Researcher: The target is the DUF1016 N-terminal domain-containing protein from Prevotella.

Target sequence: MSINKDLANATQEQEFTEVVNIIVQHRSKASRTINEQSLLCAWYVGGYVSKKLKREEWGSKVVSQLSEYIRSKRPDIKGFSKRNLYNMVMFYDEYSSETFAATIRKYMTDKFVQSETAQIGLEQENAIIVQSGTAQFVQLQTGQMPNILTLTTLTNHIEILCRRNTTGTNATAVKRVLPVLFNRR

Starting binder: MEELLKAMIKSAPEIVKNSEGLTKNQIPFLFYAAFIKNAKAMGMPDLDDESASKEFAKMLEAIEKELKKQ

Backbone model:
């Protein structure tokens, strides 16, 4: 093999690597977008159901009826069993507190996401008017999901919240290290 | 990675203080947010979510080992 052929192969390898990087970059963005929308759906559906349950407008029977209604009217929509609806409620209830949002904002001030449809529903139930006439600036709004939650999937969030005996999650790892971190003097 | 480790250890008392009033499930996300903030401040490249999660797990192990030496 000549030196010129080795240099040509190295140049082509670099060119192929550049193409692979383009492919990987866009595949990763697509996966993040899908995960973000999945979490937003669970957040706003969970928030809607949560508020109905907390206001005693819905009981457990109505949540079952919602699951059956979705299955009947939109059989193309999957993943909204009664169990999964309650999982979405649990996800929303855990992470929707003002205390959590305010604390996260100290580290990630512009990392909140929202949906116009779900925001309208939450505003009807509990909202103080949060939008300025001059800008869509929102420091903290009821119904905004902290973007840090997109770190993992809804499935992993549910495992964390149910305290299942799992390995390899960031939440489990932090819980193992917390005693060491909190007890340093 | 060594400088990120030092930054996380330096930040840890503030992170612990800011975790007051948070649930056990919420606290890990505060630490992850701090990890992302420190990594960006050092000019580390953006990682996809899976890669960032793996690096955070490695960071936690390094923090644990370093603090146990003391």
């Amino acid at each position: 093999m000549s030196i010129n052929k080795d240099l040509a192969n190295a140049t082509q390898e670099q060119e192929f690597t550049e193409v692979v990087n383009i492919i990987v970059q866009h595949r990763s963005k697509a996966s993040r977008t899908i995960n973000e929308q999945s979490l937003l759906c669970a957040w706003y559906v969970g928030g809607y159901v949560s508020k109905k349950l907390k206001r005693e407008e819905w009981g457990s029977k109505v949540v079952s009826q919602l699951s059956e209604y979705i299955r009947s009217k939109r059989p193309d929509i999957k993943g909204f069993s009664k169990r999964n609806l309650y999982n979405m409620v649990m996800f929303y209830d855990e992470y929707s507190s003002e205390t959590f949002a305010a604390t996260i904002r100290k580290y990630m001030t512009d990392k909140f996401v929202q949906s116009e449809t779900a925001q309208i529903g939450l505003e009807q139930e509990n909202a103080i008017i949060v939008q300025s006439g001059t800008a869509q600036f929102v420091q903290l709004q009821t119904g905004q999901m902290p973007n840090i939650l997109t770190l993992t999937t809804l499935t992993n969030h549910i495992e964390i919240l149910c305290r299942r005996n799992t390995t390899g999650t960031n939440a489990t790892a932090v819980k193992r290290v917390l005693p060491v971190l909190f007890n340093r003097r | 990675m060594e400088e990120l480790l030092k930054a996380m250890i330096k930040s840890a008392p503030e992170i612990v203080k800011n975790s007051e009033g948070l649930t056990k499930n919420q606290i890990p996300f505060l630490f992850y947010a701090a990890f992302i903030k420190n990594a960006k401040a050092m000019g580390m490249p953006d990682l996809d979510d899976e890669s960032a999660s793996k690096e955070f797990a490695k960071m936690l192990e390094a923090i644990e080992k370093e603090l146990k030496k003391q």

Modeller: Each design is judged by its predicted interface, so structures and outcomes alike are computed, not measured.

Researcher: What do Glu2Asp, Pro28Leu and Ser53Asn do to the binder?

Modeller: This variant ranks higher and becomes the working design. Leu28, in helix 2, rests against target Val174 as proline did, and may help by suiting a helix better. In helix 3, Asn53 hydrogen-bonds to target Asn156, whereas serine bonded to Asn170. Position 2 has no lasting contact either way. No single change can take the credit.

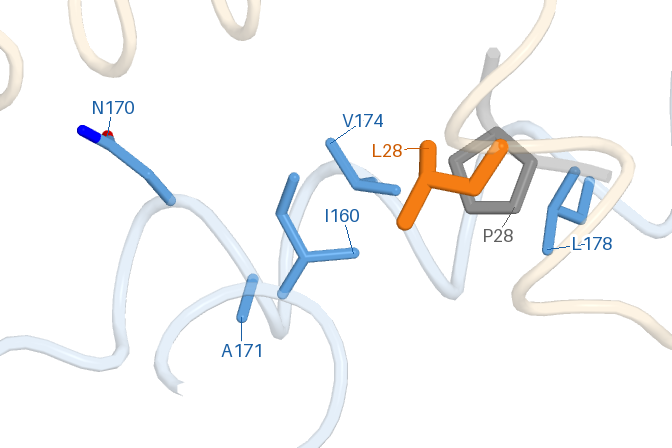
Pro28Leu beside target Ile160, Val174 and Leu178, with the old side chain gray, the new one orange and target residues blue. Dashes in these pictures mark polar contacts in a single prediction; a bond that most other predictions lack is treated as absent in the text.

Researcher: What about Glu20Gln, Lys37Arg and Lys68Met?

Modeller: They are predicted to be harmless, with no gain, so the working design stays. Arg37 in helix 2 keeps target Leu151 but loses lysine's contacts with Val113 and Leu122 and its salt bridge to Glu125. Met68 lets go of target Val180, and loop position 20 only grazes the target either way. The lost contacts appear dispensable.

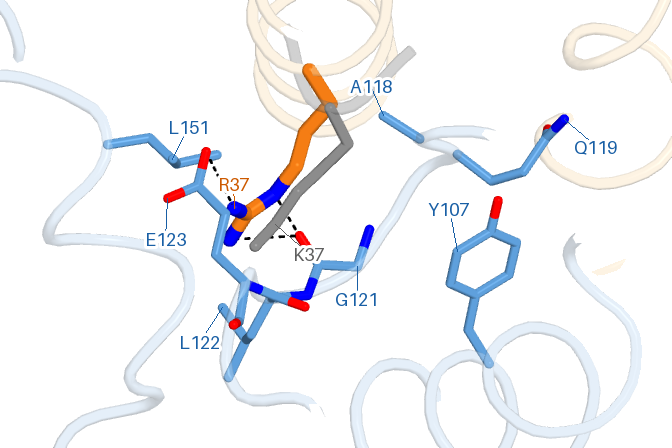
Lys37Arg with target Tyr107, Leu122 and Leu151.

Researcher: And Asn25Glu, Asn53Tyr and Leu60Ile?

Modeller: That variant ranks far lower. Asn25 in helix 2 lies against target Glu94 and hydrogen-bonds to Arg163. Glutamate loses the bond and puts a negative charge beside Glu94, a plausible source of repulsion. Tyr53 trades target Asn156 for Glu159, Ile160 and Asn170, while Ile60 in helix 3 trades target Val177 for Ala173.

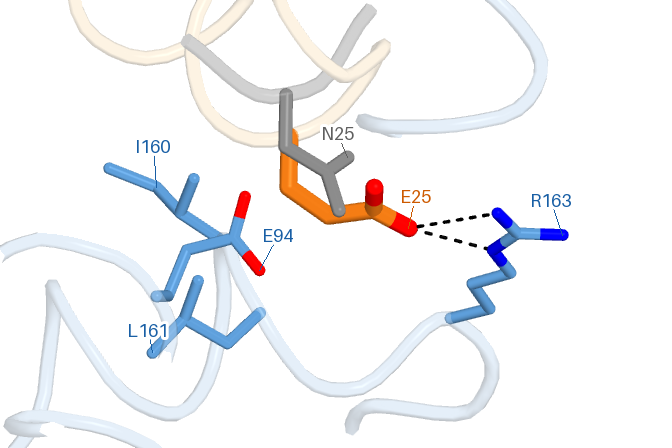
Asn25Glu among target Glu94, Ile160, Leu161 and Arg163.

Researcher: How do Ser11Asn, Gln26Tyr and Leu67Ile fare?

Modeller: They are predicted to be very harmful, and the binder has no reliable placement. In the working design, Gln26 in helix 2 hydrogen-bonds to target Ser97 and the Glu94 backbone while touching Tyr95 and Phe100. A bulky ring probably cannot reproduce that arrangement. The changes also replace Ser11, which bonds to the target's Phe112 backbone, and Leu67, which meets target Arg184.

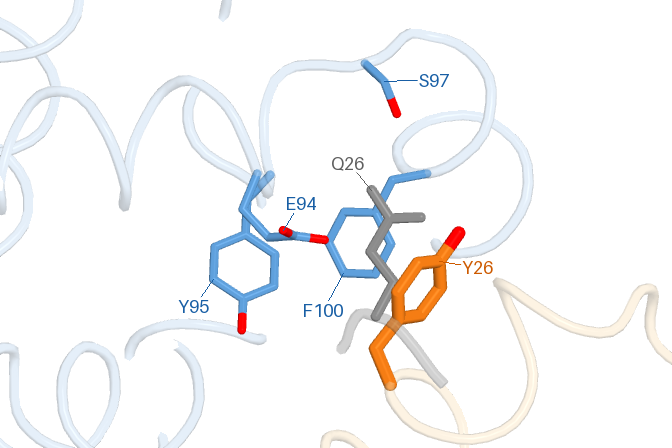
Gln26Tyr laid onto the earlier pose, with target Glu94, Tyr95, Ser97 and Phe100.

Researcher: What happens with Tyr32Ser and Asp49His?

Modeller: The design ranks much lower, and the binder shifts. Tyr32 in helix 2 lies on target Thr152 and hydrogen-bonds to Asn156, while Asp49 in helix 3 bonds to target Thr153. Afterwards, the short serine only brushes target Val174, and histidine sits at Pro179. Losing this polar attachment may be what lets the binder slide.

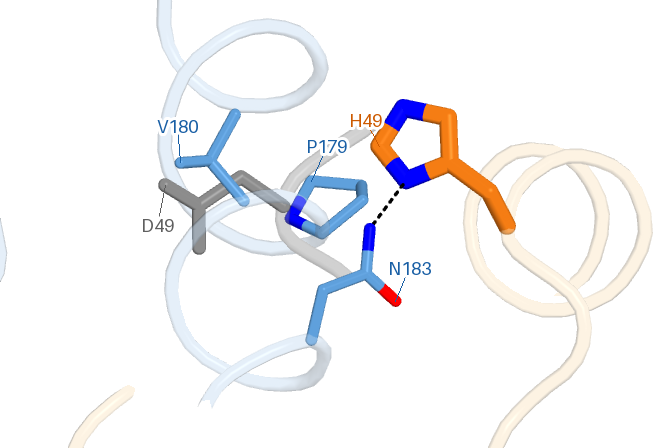
Asp49His with the old binder laid onto the new pose, near target Pro179, Val180 and Asn183.

Researcher: Suppose we make Lys10Phe, Ala33Leu and Leu67Val.

Modeller: The set is predicted to be strongly harmful. Phe10 loses lysine's contact with target Gln114, and Val67 in helix 3 moves from target Arg184 to Val180. Leu33 touches target Ile148 as alanine did, but its bulk may crowd helix 2, since binder Gln26, Leu30 and Lys37 each lose a contact.

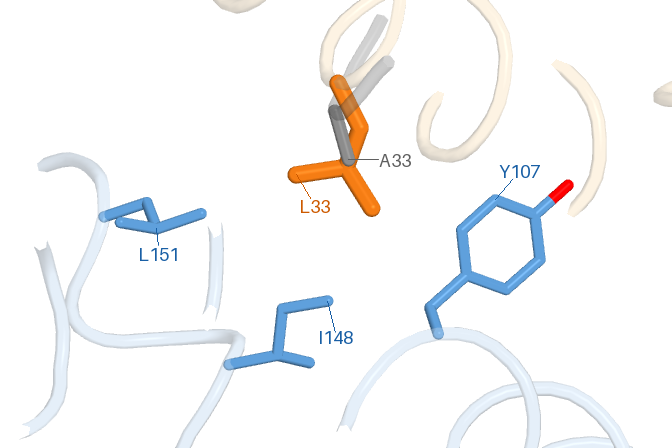
Ala33Leu beside target Tyr107, Ile148 and Leu151.

Researcher: What of Leu60Asn, Glu61Pro and Lys68Ala, all in helix 3?

Modeller: These rank lower, with a shifted pose. Leu60 covers target Val174 and Val177, Glu61 forms a salt bridge with target Arg176, and Lys68 touches target Val180. None of the replacements holds a contact. Asparagine is a poor chemical match for valines, and proline probably disturbs the helix.

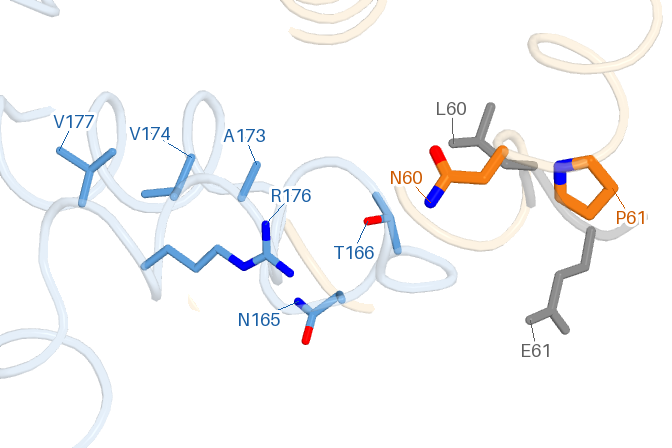
Leu60Asn and Glu61Pro opposite target Val174, Arg176 and Val177.

Researcher: And the neighbouring changes Phe31Ile and Tyr32Glu?

Modeller: The pair ranks far lower, and the prediction cannot settle on a pose. Two rings disappear from helix 2: Phe31, which reaches target Leu181, and Tyr32, which meets target Thr152 and Asn156. Isoleucine may be too short, and glutamate offers charge in place of a broad packing surface.

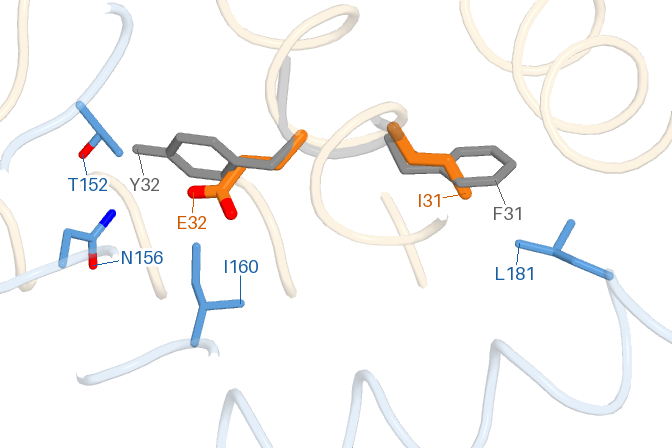
Phe31Ile and Tyr32Glu laid onto the earlier pose, with target Thr152, Asn156 and Leu181.

Researcher: What do Lys10Glu, Glu20Asp and Phe29Glu bring?

Modeller: They are predicted to be severely harmful, leaving no dependable pose. Phe29 in helix 2 nestles among target Tyr95, Ile148, Leu149 and His157, and burying a charge in that largely hydrophobic pocket is the likeliest problem. Lys10 and Glu20 have only modest contacts to lose, though their part isn't isolated.

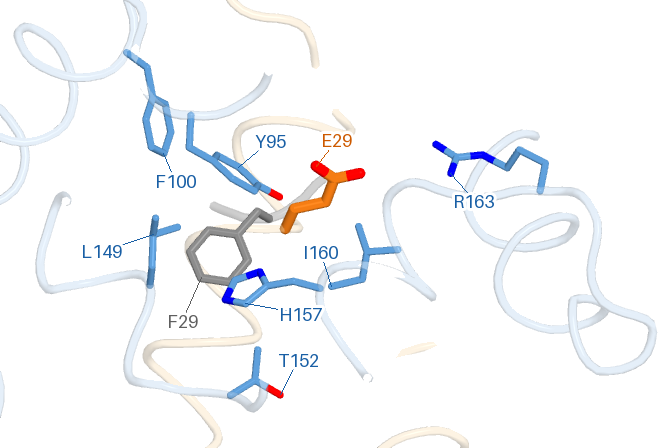
Phe29Glu laid onto the earlier pose, among target Tyr95, Phe100, Leu149 and His157.

Researcher: How about Val16Ile, Glu20Phe and Leu22Asp?

Modeller: This variant ranks far below the working design, and its position on the target is uncertain. Leu22, in the loop before helix 2, covers target Thr99, Phe100 and Thr103. A short, charged aspartate would probably cover them poorly. Val16 touches target Arg185 and Glu20 skims it, but their replacements' contacts can't be read.

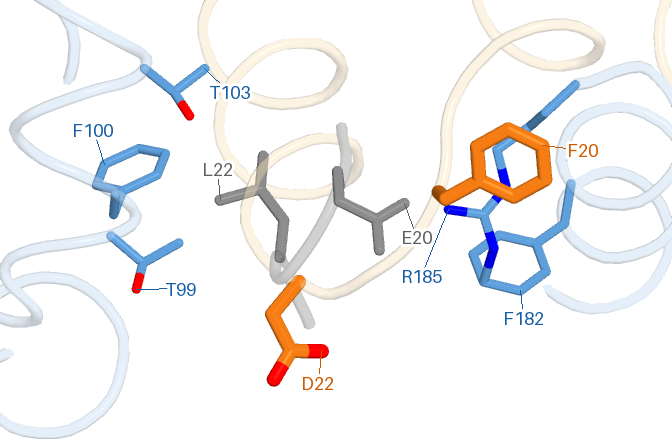
Leu22Asp and Glu20Phe laid onto the earlier pose, with target Thr99, Phe100, Thr103 and Arg185.

Researcher: What follows from Thr23Asn, Leu60Ile and Leu67Val?

Modeller: A much lower ranking. Loop residue Thr23 hydrogen-bonds to target Glu94, which asparagine scarcely reaches, and binder Gln26 stops packing there too. Ile60 exchanges target Val174 for Ala173, while Val67 touches target Val180, Leu181 and Arg184 but loses the backbone bond to Arg184. Both branch close to the backbone, which may suit helix 3 less well than leucine.

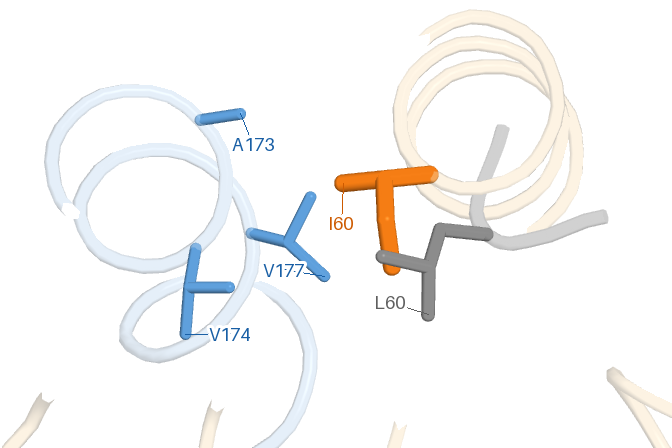
Leu60Ile facing target Ala173, Val174 and Val177.

Researcher: And Ile15Phe, Val16Leu and Ile36Val?

Modeller: Together they are predicted to be harmful. In helix 1, Phe15 moves from target Phe112 to Tyr107, and Leu16 from target Arg185 to Leu181 and Phe182. Val36 loses a faint contact with target Leu151. The new pairings look chemically reasonable, so the contacts don't explain the drop.

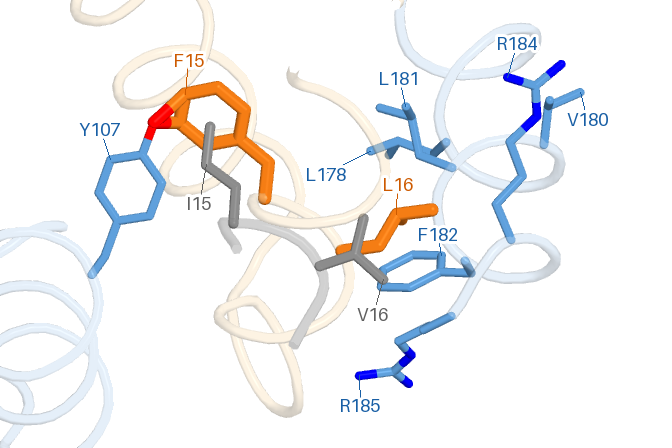
Val16Leu and Ile15Phe with target Tyr107, Leu181, Phe182 and Arg185.

Researcher: Where do Ala33Ser, Ala41Gly and Leu60Phe leave the design?

Modeller: It ranks lower. Ser33 still meets target Ile148, but brings a polar group to a hydrophobic partner. Gly41 loses weak contacts and may loosen helix 2. Phe60 touches target Ala173 and Val174 but not Val177, suggesting that shape matters here as well as hydrophobicity.

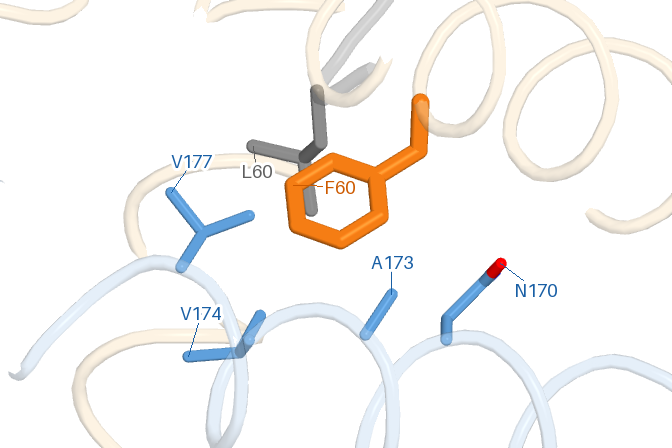
Leu60Phe beside target Ala173, Val174 and Val177.

Researcher: What about Lys24Glu and Lys37Gln in helix 2?

Modeller: These are predicted to be helpful, and both enter the working design. Lys24 lay against target Leu178, whereas Glu24 forms salt bridges with target Arg163 and Lys175. Matching that positive patch is a likely benefit, though the changes aren't separated. Gln37 gives up the bridge to target Glu125, keeps Leu151 and gains Phe112. Binder Phe31 also picks up target Val174 and Leu178.

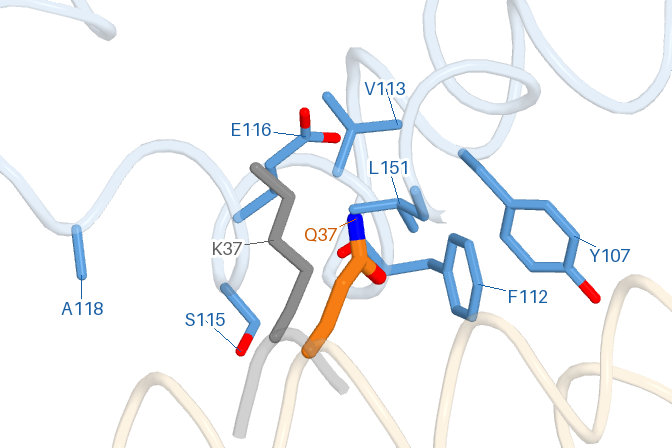
Lys37Gln with target Phe112, Val113 and Leu151.

Researcher: How do Tyr32Pro, Phe56Leu and Leu67Tyr compare with that?

Modeller: They rank far lower, with no trustworthy pose. Proline removes the tyrosine that meets target Thr152 and Asn156, and may kink helix 2. In helix 3, the Phe56 ring against target Asn170 goes too, and a larger, more polar tyrosine replaces the leucine fitted against target Val180, Leu181 and Arg184. Any of these could contribute.

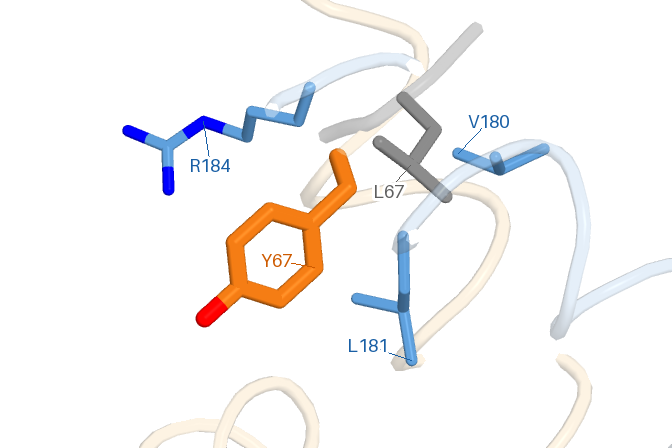
Leu67Tyr laid onto the earlier pose, with target Val180, Leu181 and Arg184.

Researcher: And Ala7Ser, Pro13Lys and Asn25Ile?

Modeller: This variant ranks higher, so the working design takes all three. Ile25 gives up asparagine's hydrogen bonds to target Glu94 and Arg163, but packs against both, along with Leu161 and now Ile160. Nonpolar contact may suit this spot better, and unlike the earlier glutamate, it brings no charge near Glu94. In helix 1, Lys13 keeps proline's contact with target Leu181 and may steady the helix, while Ser7 just brushes target Lys111.

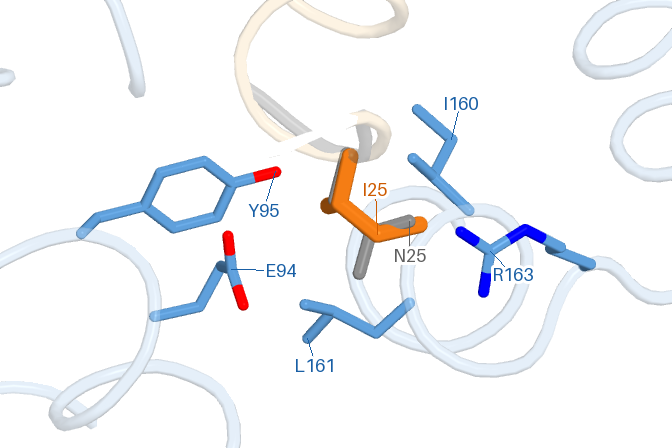
Asn25Ile among target Glu94, Ile160, Leu161 and Arg163.

Researcher: What do Ile9Glu, Val16Asn and Ala57Ile do?

Modeller: The combination is predicted to be harmful. Val16 now sits against target Leu181 and Phe182, and polar asparagine keeps only Leu181. Binder Phe31 also loses target Leu178 and Leu181, so weaker hydrophobic packing may be the cost. Ile57 gains contact with target Thr166 and Asn170 without making up for it, and position 9 stays clear of the target.

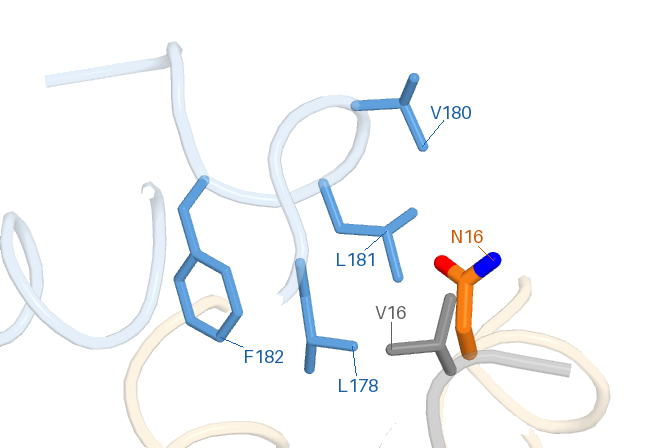
Val16Asn beside target Leu178, Leu181 and Phe182.

Researcher: Which design comes out best overall?

Modeller: The one carrying Glu2Asp, Ala7Ser, Pro13Lys, Lys24Glu, Asn25Ile, Pro28Leu, Lys37Gln and Ser53Asn. It ranks far above the start, and its interface is predicted with confidence.

Final binder: MDELLKSMIKSAKEIVKNSEGLTEIQILFLFYAAFIQNAKAMGMPDLDDESANKEFAKMLEAIEKELKKQ

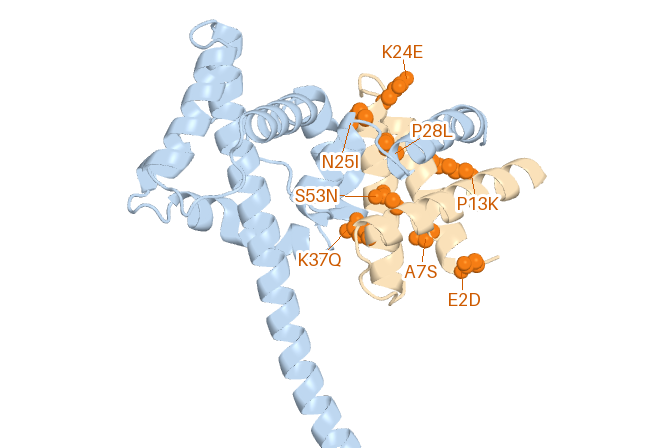
The final complex, with the target pale blue, the binder pale orange and side chains that differ from the start as orange spheres.

Researcher: So what does this target want from a binder?

Modeller: The changes came in groups, so preferences at single positions are inferences. The predictions favor a largely hydrophobic helix 2, with Phe29 in the target's Tyr95, Ile148 and Leu149 pocket, Phe31 on target Val174, Leu178 and Leu181, Ile25 and Leu28 by target Ile160, and a small Ala33 against target Ile148. Around it they favor Val16 near target Phe182, Leu22 over target Phe100, and leucines at 60 and 67 along the target helix running from Val174 to Leu181.

The favored polar partners are Thr23 and Gln26 at target Glu94, Glu24 between target Arg163 and Lys175, and Tyr32, Asp49 and Asn53 around target Thr153 and Asn156. Binder positions 37 and 68 look more tolerant.

The predictions argue against negative charge at binder positions 22, 25 and 29, extra bulk at 26 or 33, losing the rings at 31 and 32, and new prolines within helices. They also disfavor replacing Leu60 or Leu67, even with another hydrophobic side chain.